Scientist: The target is a DUF4160 domain-containing protein from Alphaproteobacteria, possibly just one domain of it.

Target sequence: MATVFHSQRRYRVVVYSNDHPPSHVHVLGKGCEARYRLNCPDGPVSLWDYEGDWAFRHIVELGEEIAARLEACCAAWSRIHG

Starting antibody Fv: VH: EVQLQESGPGLVKPGGSLSLSCAASGFTFSDFIMSWVRQTPERGLEWVAYIYKSGVPGYAPSTVKGRFTVSRDNAKNTLYLQMNSLTSEDTAVYYCAAYLYDENILTSYWGQGTLVTVSS VL: DIQMTQSPASLSASVGDRVTITCRASENIHKLLAWYQQKPGKSPKLLVYNGTNLEEGVPSRFSGSGSGTDFSLTISSLQPEDFATYYCQHVGVQTSTFGSGTKLEIK

Where is the site?

Colleague: It spans a helical stretch from F56 to A68 and the neighboring strands and loops, including R37 and P44 through Y50. Target residues have no prefix, while H: and L: mark the antibody's heavy and light chains, each numbered sequentially. Every structure and outcome here is a prediction, with no measured affinity behind it.

Scientist: Take H:Y59→S/L:V93→P. The tyrosine grazes P44, and the valine rests against L47 and V60. Is this deleterious to binding?

Colleague: Yes, it is predicted to be, so the starting design remains the parent. The serine contacts P44, while the proline meets S46 and L47 but leaves V60. Losing that hydrophobic contact may hurt, though either mutation could be responsible.

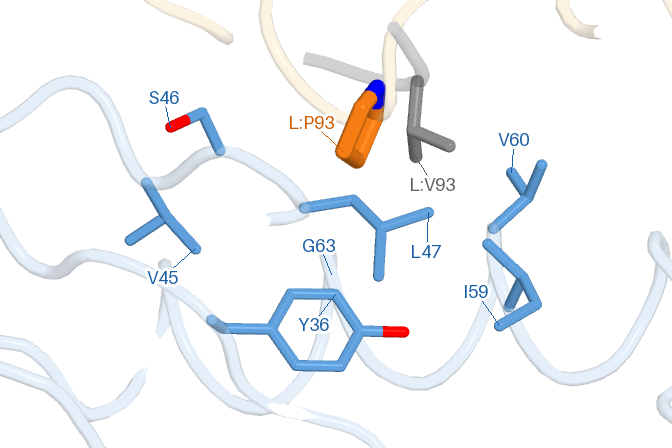
L:V93→P near target S46, L47 and V60, with the old side chain gray, the new one orange and target residues blue. Throughout, dashed lines are the polar contacts of just the one model drawn; the description keeps to bonds found in a majority of the models.

Scientist: H:Y52 lies against G63 and E64. Would H:Y52→K mature affinity?

Colleague: No, predicted affinity erodes sharply, and the variant cannot be placed reliably on the target. Lysine might seem a natural partner for E64, but a flexible, charged chain probably cannot replace a broad ring lying on the helix.

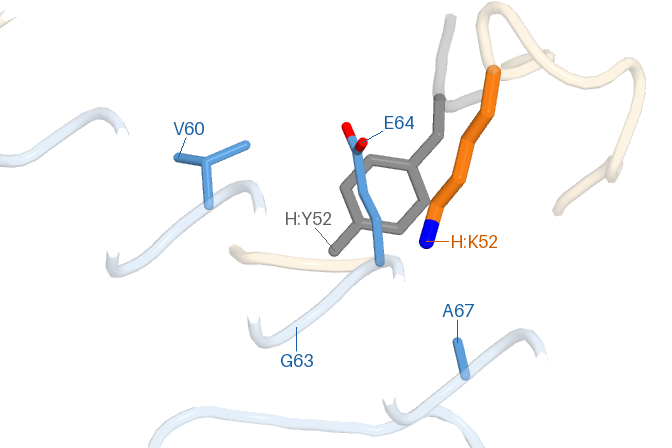
H:Y52→K with target V60, G63, E64 and A67.

Scientist: H:I33 contacts V60. What's the likely effect of H:I33→N?

Colleague: Likely no real change, and the parent stays. Asparagine only brushes V60, which suggests this hydrophobic contact contributes little.

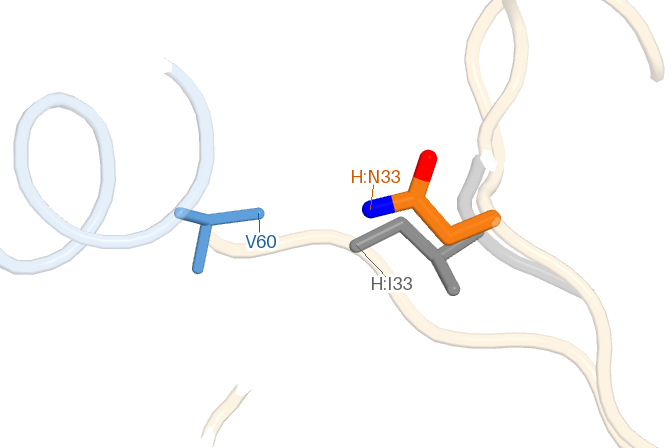
H:I33→N beside target V60.

Scientist: H:V56 covers A67 and A68, and H:Y101 touches F56, R57 and V60. Does H:V56→F/H:Y101→L make the antibody stickier?

Colleague: No, it is modelled as far less sticky. The phenylalanine keeps only A67, the leucine loses R57, and H:E103 loses its backbone hydrogen bonds to F56 and R57. The tyrosine may help seat CDR-H3, but the two mutations are confounded.

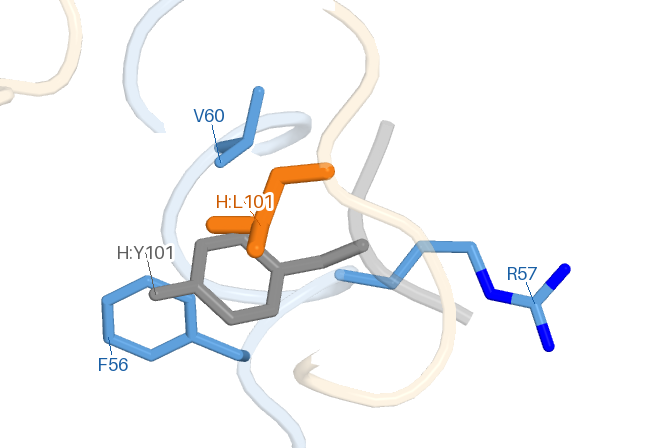
H:Y101→L with target F56, R57 and V60.

Scientist: L:L32 sits against Y50 and F56. Is L:L32→M deleterious?

Colleague: No, it is predicted to be advantageous, and this variant becomes the parent. Methionine makes no lasting target contact, so the contacts don't explain the gain.

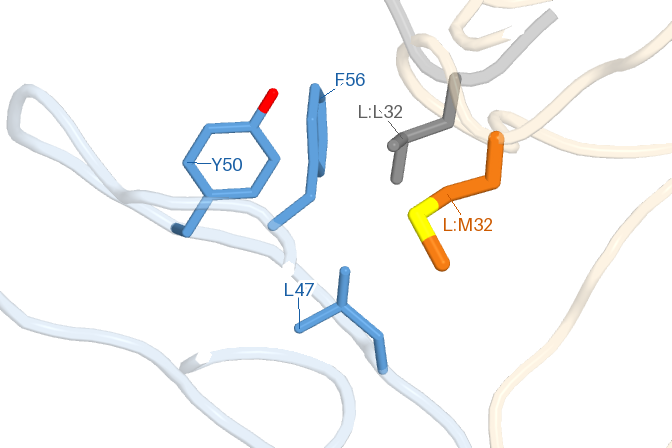
L:L32→M near target L47, Y50 and F56.

Scientist: Next is L:M32→F/L:N53→S, where neither old residue steadily touches the target. Would that mature affinity?

Colleague: Yes, computed affinity improves, and both mutations carry forward. Phenylalanine nestles against L47, F56 and I59, while the serine stays out of contact. A rigid aromatic ring plausibly suits that hydrophobic patch, though this pair alone cannot assign the credit.

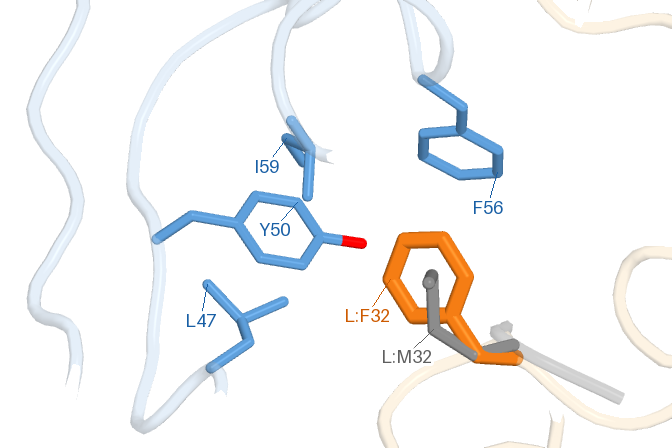
L:M32→F with target L47, Y50, F56 and I59.

Scientist: H:P57 and H:S108 also lack stable target contacts. What should we expect from H:P57→S/H:S108→V?

Colleague: Likely a gain in binding, making this the new parent. Neither replacement engages the target. Elsewhere, H:Y52 gains V60, while H:K53 loses a backbone hydrogen bond to E64, H:E103 a salt bridge to R57, and L:Q94 its contact with V45. Any benefit is presumably indirect, perhaps through loop shape.

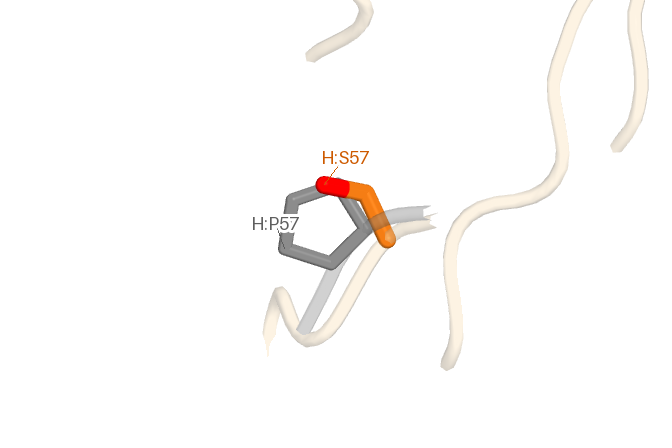
H:P57→S, with no target residue close enough to draw.

Scientist: In this parent, H:V56 touches A68 and L:N50 touches F56. Is H:V56→F/L:N50→Q stickier?

Colleague: No, it is predicted to be much less sticky. The phenylalanine reaches A67 and A68, and the glutamine keeps F56. CDR-L3 gains contacts with Y36 and V45, but H:Y52 leaves V60 and H:N104 stops packing against F56. Both variants containing H:V56→F fare badly, so bulk there may displace the antibody, though that mutation never appears alone.

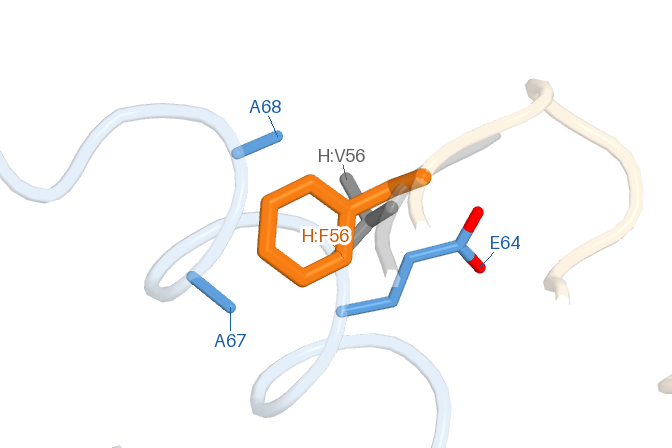
H:V56→F with target E64, A67 and A68.

Scientist: What about L:N50→I/L:V93→Y? The asparagine touches F56, and the valine now sits by G63. Is that deleterious?

Colleague: Yes, severely so in the prediction. Isoleucine retains F56. Tyrosine spreads over V45, S46, L47, V60 and G63, hydrogen bonding to the backbone of S46 and L47. However, H:S54 loses its hydrogen bonds to E64, and H:Y52 loses V60. The large ring may gain its contacts by prying the heavy chain away, though the isoleucine could share the blame.

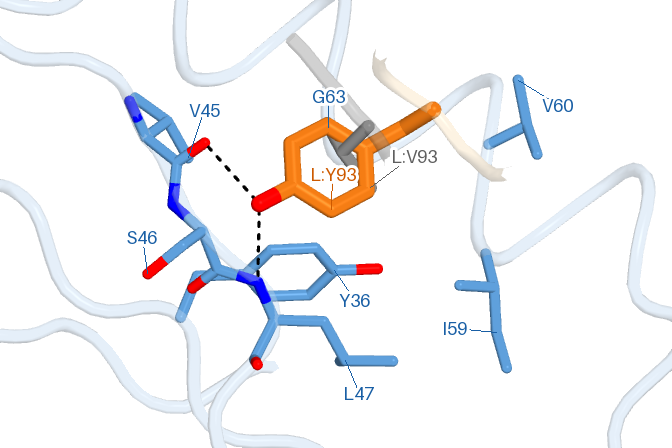
L:V93→Y among target V45, S46, L47, V60 and G63.

Scientist: L:F32 contacts L47, F56 and I59. Would L:F32→V be affinity-maturing?

Colleague: No, it erodes predicted affinity. Valine just skims F56. CDR-L3 picks up contacts, but packing is lost between H:Y52 and V60, H:N104 and F56, and L:H30 and L47. This single mutation supports a role for the ring, which probably spans a patch that valine is too short to reach.

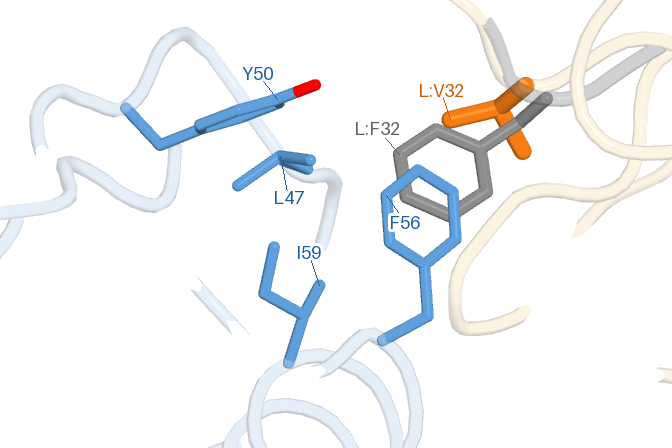
L:F32→V with target L47, Y50, F56 and I59.

Scientist: H:K53 grazes E64, while L:Q94 touches P44 and hydrogen bonds to the V45 backbone. What's the likely effect of H:K53→R/L:Q94→F?

Colleague: Likely a loss in binding. Arginine only brushes E61 and E64. Phenylalanine contacts V45, G63, E64 and A67 but cannot make the side-chain hydrogen bonds glutamine can, and L:H30 loses L47. The added packing may not repay the lost polar contact, although the mutations aren't separated.

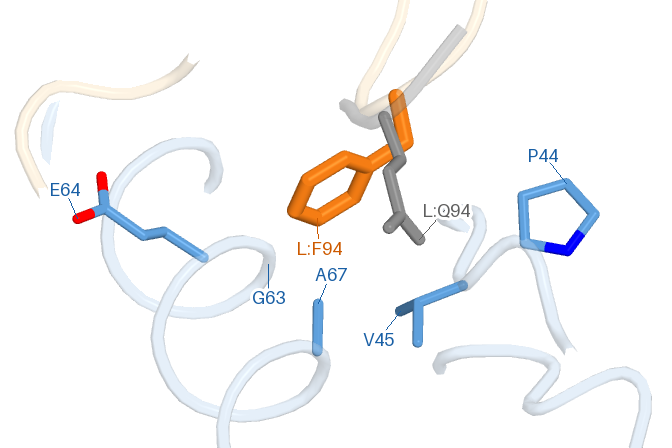
L:Q94→F with target P44, V45, G63, E64 and A67.

Scientist: H:Y52 now rests on V60 and E64. Does H:Y52→L make the antibody stickier?

Colleague: No, it is modelled as less sticky. Leucine keeps only E64, and H:S54 loses its hydrogen bonds to that glutamate, although H:K53 gains a salt bridge to it. Hydrophobicity alone seems insufficient, and the ring may also position CDR-H2.

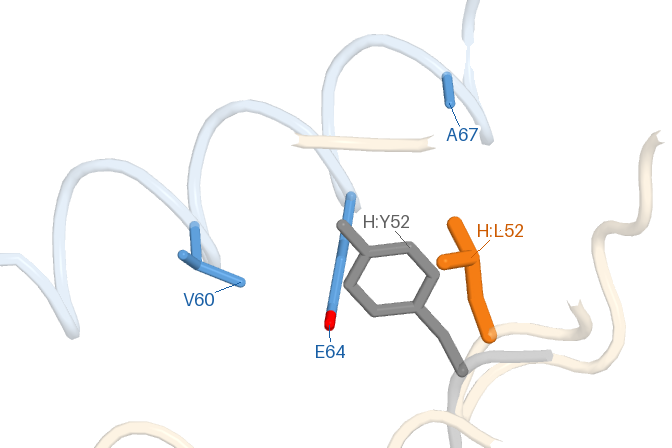
H:Y52→L with target V60, E64 and A67.

Scientist: H:E103 forms backbone-to-backbone hydrogen bonds with F56 and R57. Is H:E103→D deleterious?

Colleague: No, it is predicted to be neutral, so the parent stays. The bonds persist with the shorter side chain, as one would expect of main-chain contacts.

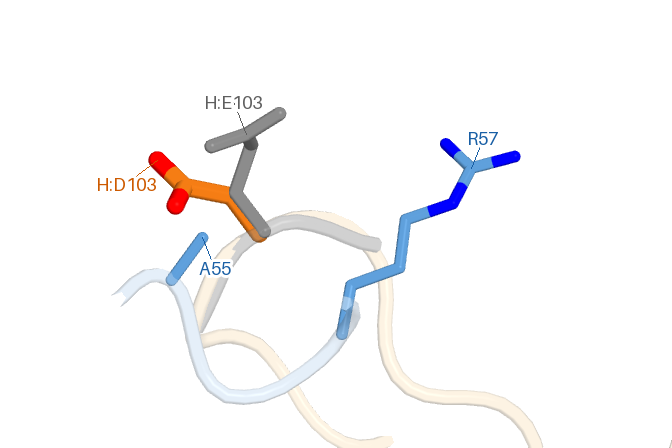
H:E103→D near target A55 and R57.

Scientist: Would H:E103→N, which removes the charge at that backbone contact, mature affinity?

Colleague: No, computed affinity stays flat. The same bonds remain, and the negative charge appears dispensable despite the nearby R57.

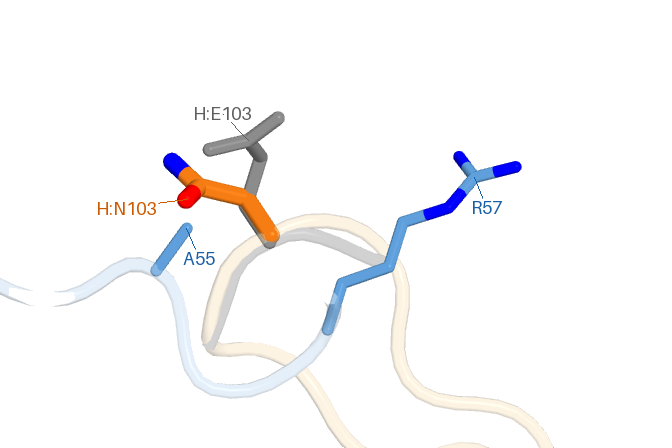
H:E103→N near target A55 and R57.

Scientist: And what's the likely effect of a ring there, H:E103→H?

Colleague: Likely no real change. Histidine keeps the backbone bonds and adds contact with A55, but the parent retains glutamate. The main chain seems to do the work here.

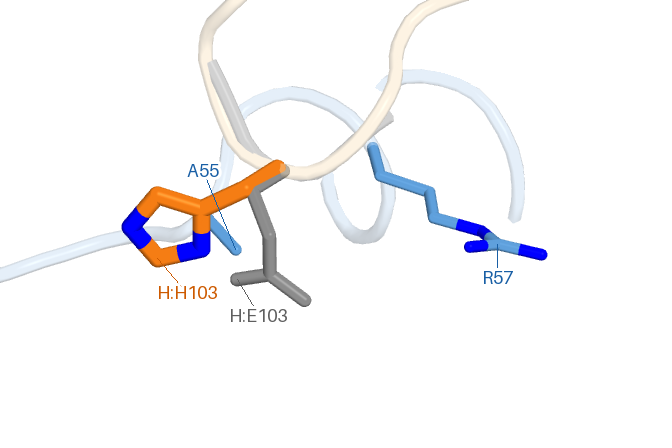
H:E103→H near target A55 and R57.

Scientist: H:L106 has no persistent target contact, while L:F32 spans L47, F56 and I59. Is H:L106→Q/L:F32→L stickier?

Colleague: No, it is predicted to be far less sticky. Glutamine stays off the target, and leucine reaches only F56. H:N104 and L:K31 stop packing against F56, and H:Y52 leaves V60. Losing the ring probably hurts, as it does with valine, and the glutamine may also unsettle CDR-H3.

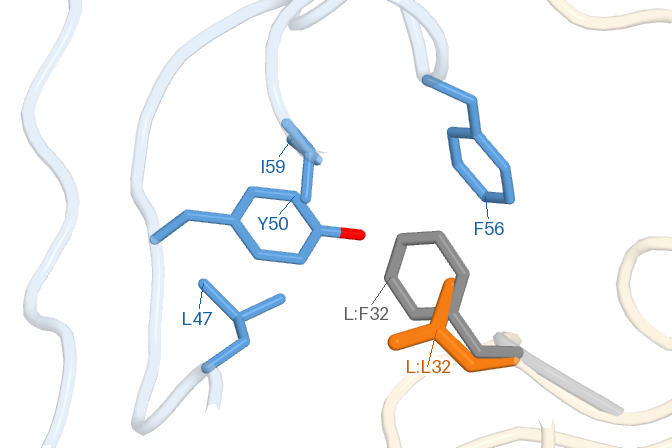
L:F32→L with target L47, Y50, F56 and I59.

Scientist: H:Y52 contacts V60 and E64, and L:E27 only just reaches R37. Is H:Y52→N/L:E27→F deleterious?

Colleague: Yes, predicted binding weakens. The phenylalanine finds no steady partner, the asparagine keeps only E64, and H:S54 loses its hydrogen bonds to E64. That resembles H:Y52→L and suggests the missing ring matters, though L:E27→F may contribute.

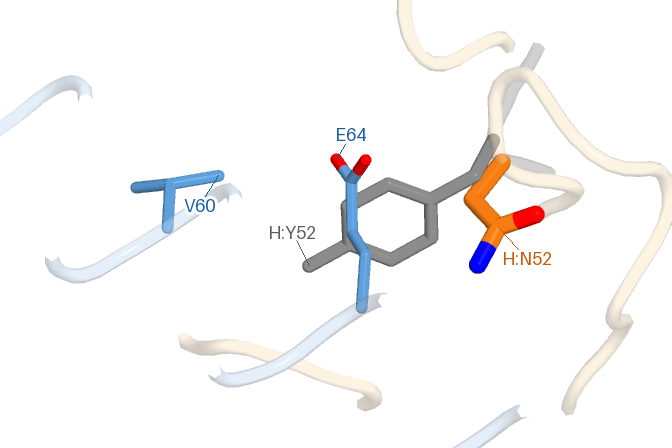
H:Y52→N with target V60 and E64.

Scientist: Which design comes out best overall?

Colleague: The parent carrying H:P57→S/H:S108→V/L:L32→F/L:N53→S. It is predicted to bind far better than the starting design, with a confidently modelled interface.

Its sequence is: VH: EVQLQESGPGLVKPGGSLSLSCAASGFTFSDFIMSWVRQTPERGLEWVAYIYKSGVSGYAPSTVKGRFTVSRDNAKNTLYLQMNSLTSEDTAVYYCAAYLYDENILTVYWGQGTLVTVSS VL: DIQMTQSPASLSASVGDRVTITCRASENIHKFLAWYQQKPGKSPKLLVYNGTSLEEGVPSRFSGSGSGTDFSLTISSLQPEDFATYYCQHVGVQTSTFGSGTKLEIK

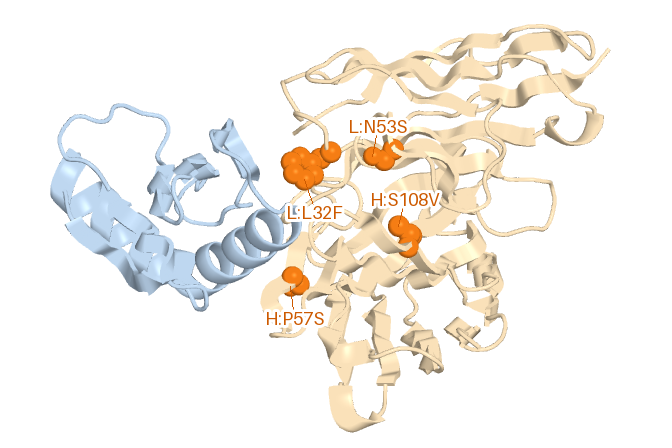
The whole final complex, with the target pale blue, the antibody pale orange and side chains that differ from the start as orange spheres.

Scientist: So what does this target want from a binder?

Colleague: The predictions favor aromatic rings on its hydrophobic surfaces: L:F32 against L47, F56 and I59, and H:Y52 across V60 and E64. H:Y101, over F56, R57 and V60, also looks worth keeping, though that evidence comes from a double mutation.

Polar contacts surround this packing. The small hydroxyl-bearing H:S54 bonds to E64, the acidic H:D102 pairs with R57, and H:N104, L:H30 and L:Q94 bond to the backbones of F56, W48 and V45, respectively. H:E103 binds through its own backbone and tolerates every side chain tried, while H:I33 accepts asparagine.

The predictions argue against giving up the rings at H:Y52 or L:F32, and especially against lysine in place of H:Y52. More tentatively, they disfavor bulky aromatics at H:V56, L:V93 and L:Q94, and replacing L:N50, all of which are tested only in pairs. Extra contacts at one position are a poor trade when the antibody loses its hold on F56, V60 or E64 elsewhere.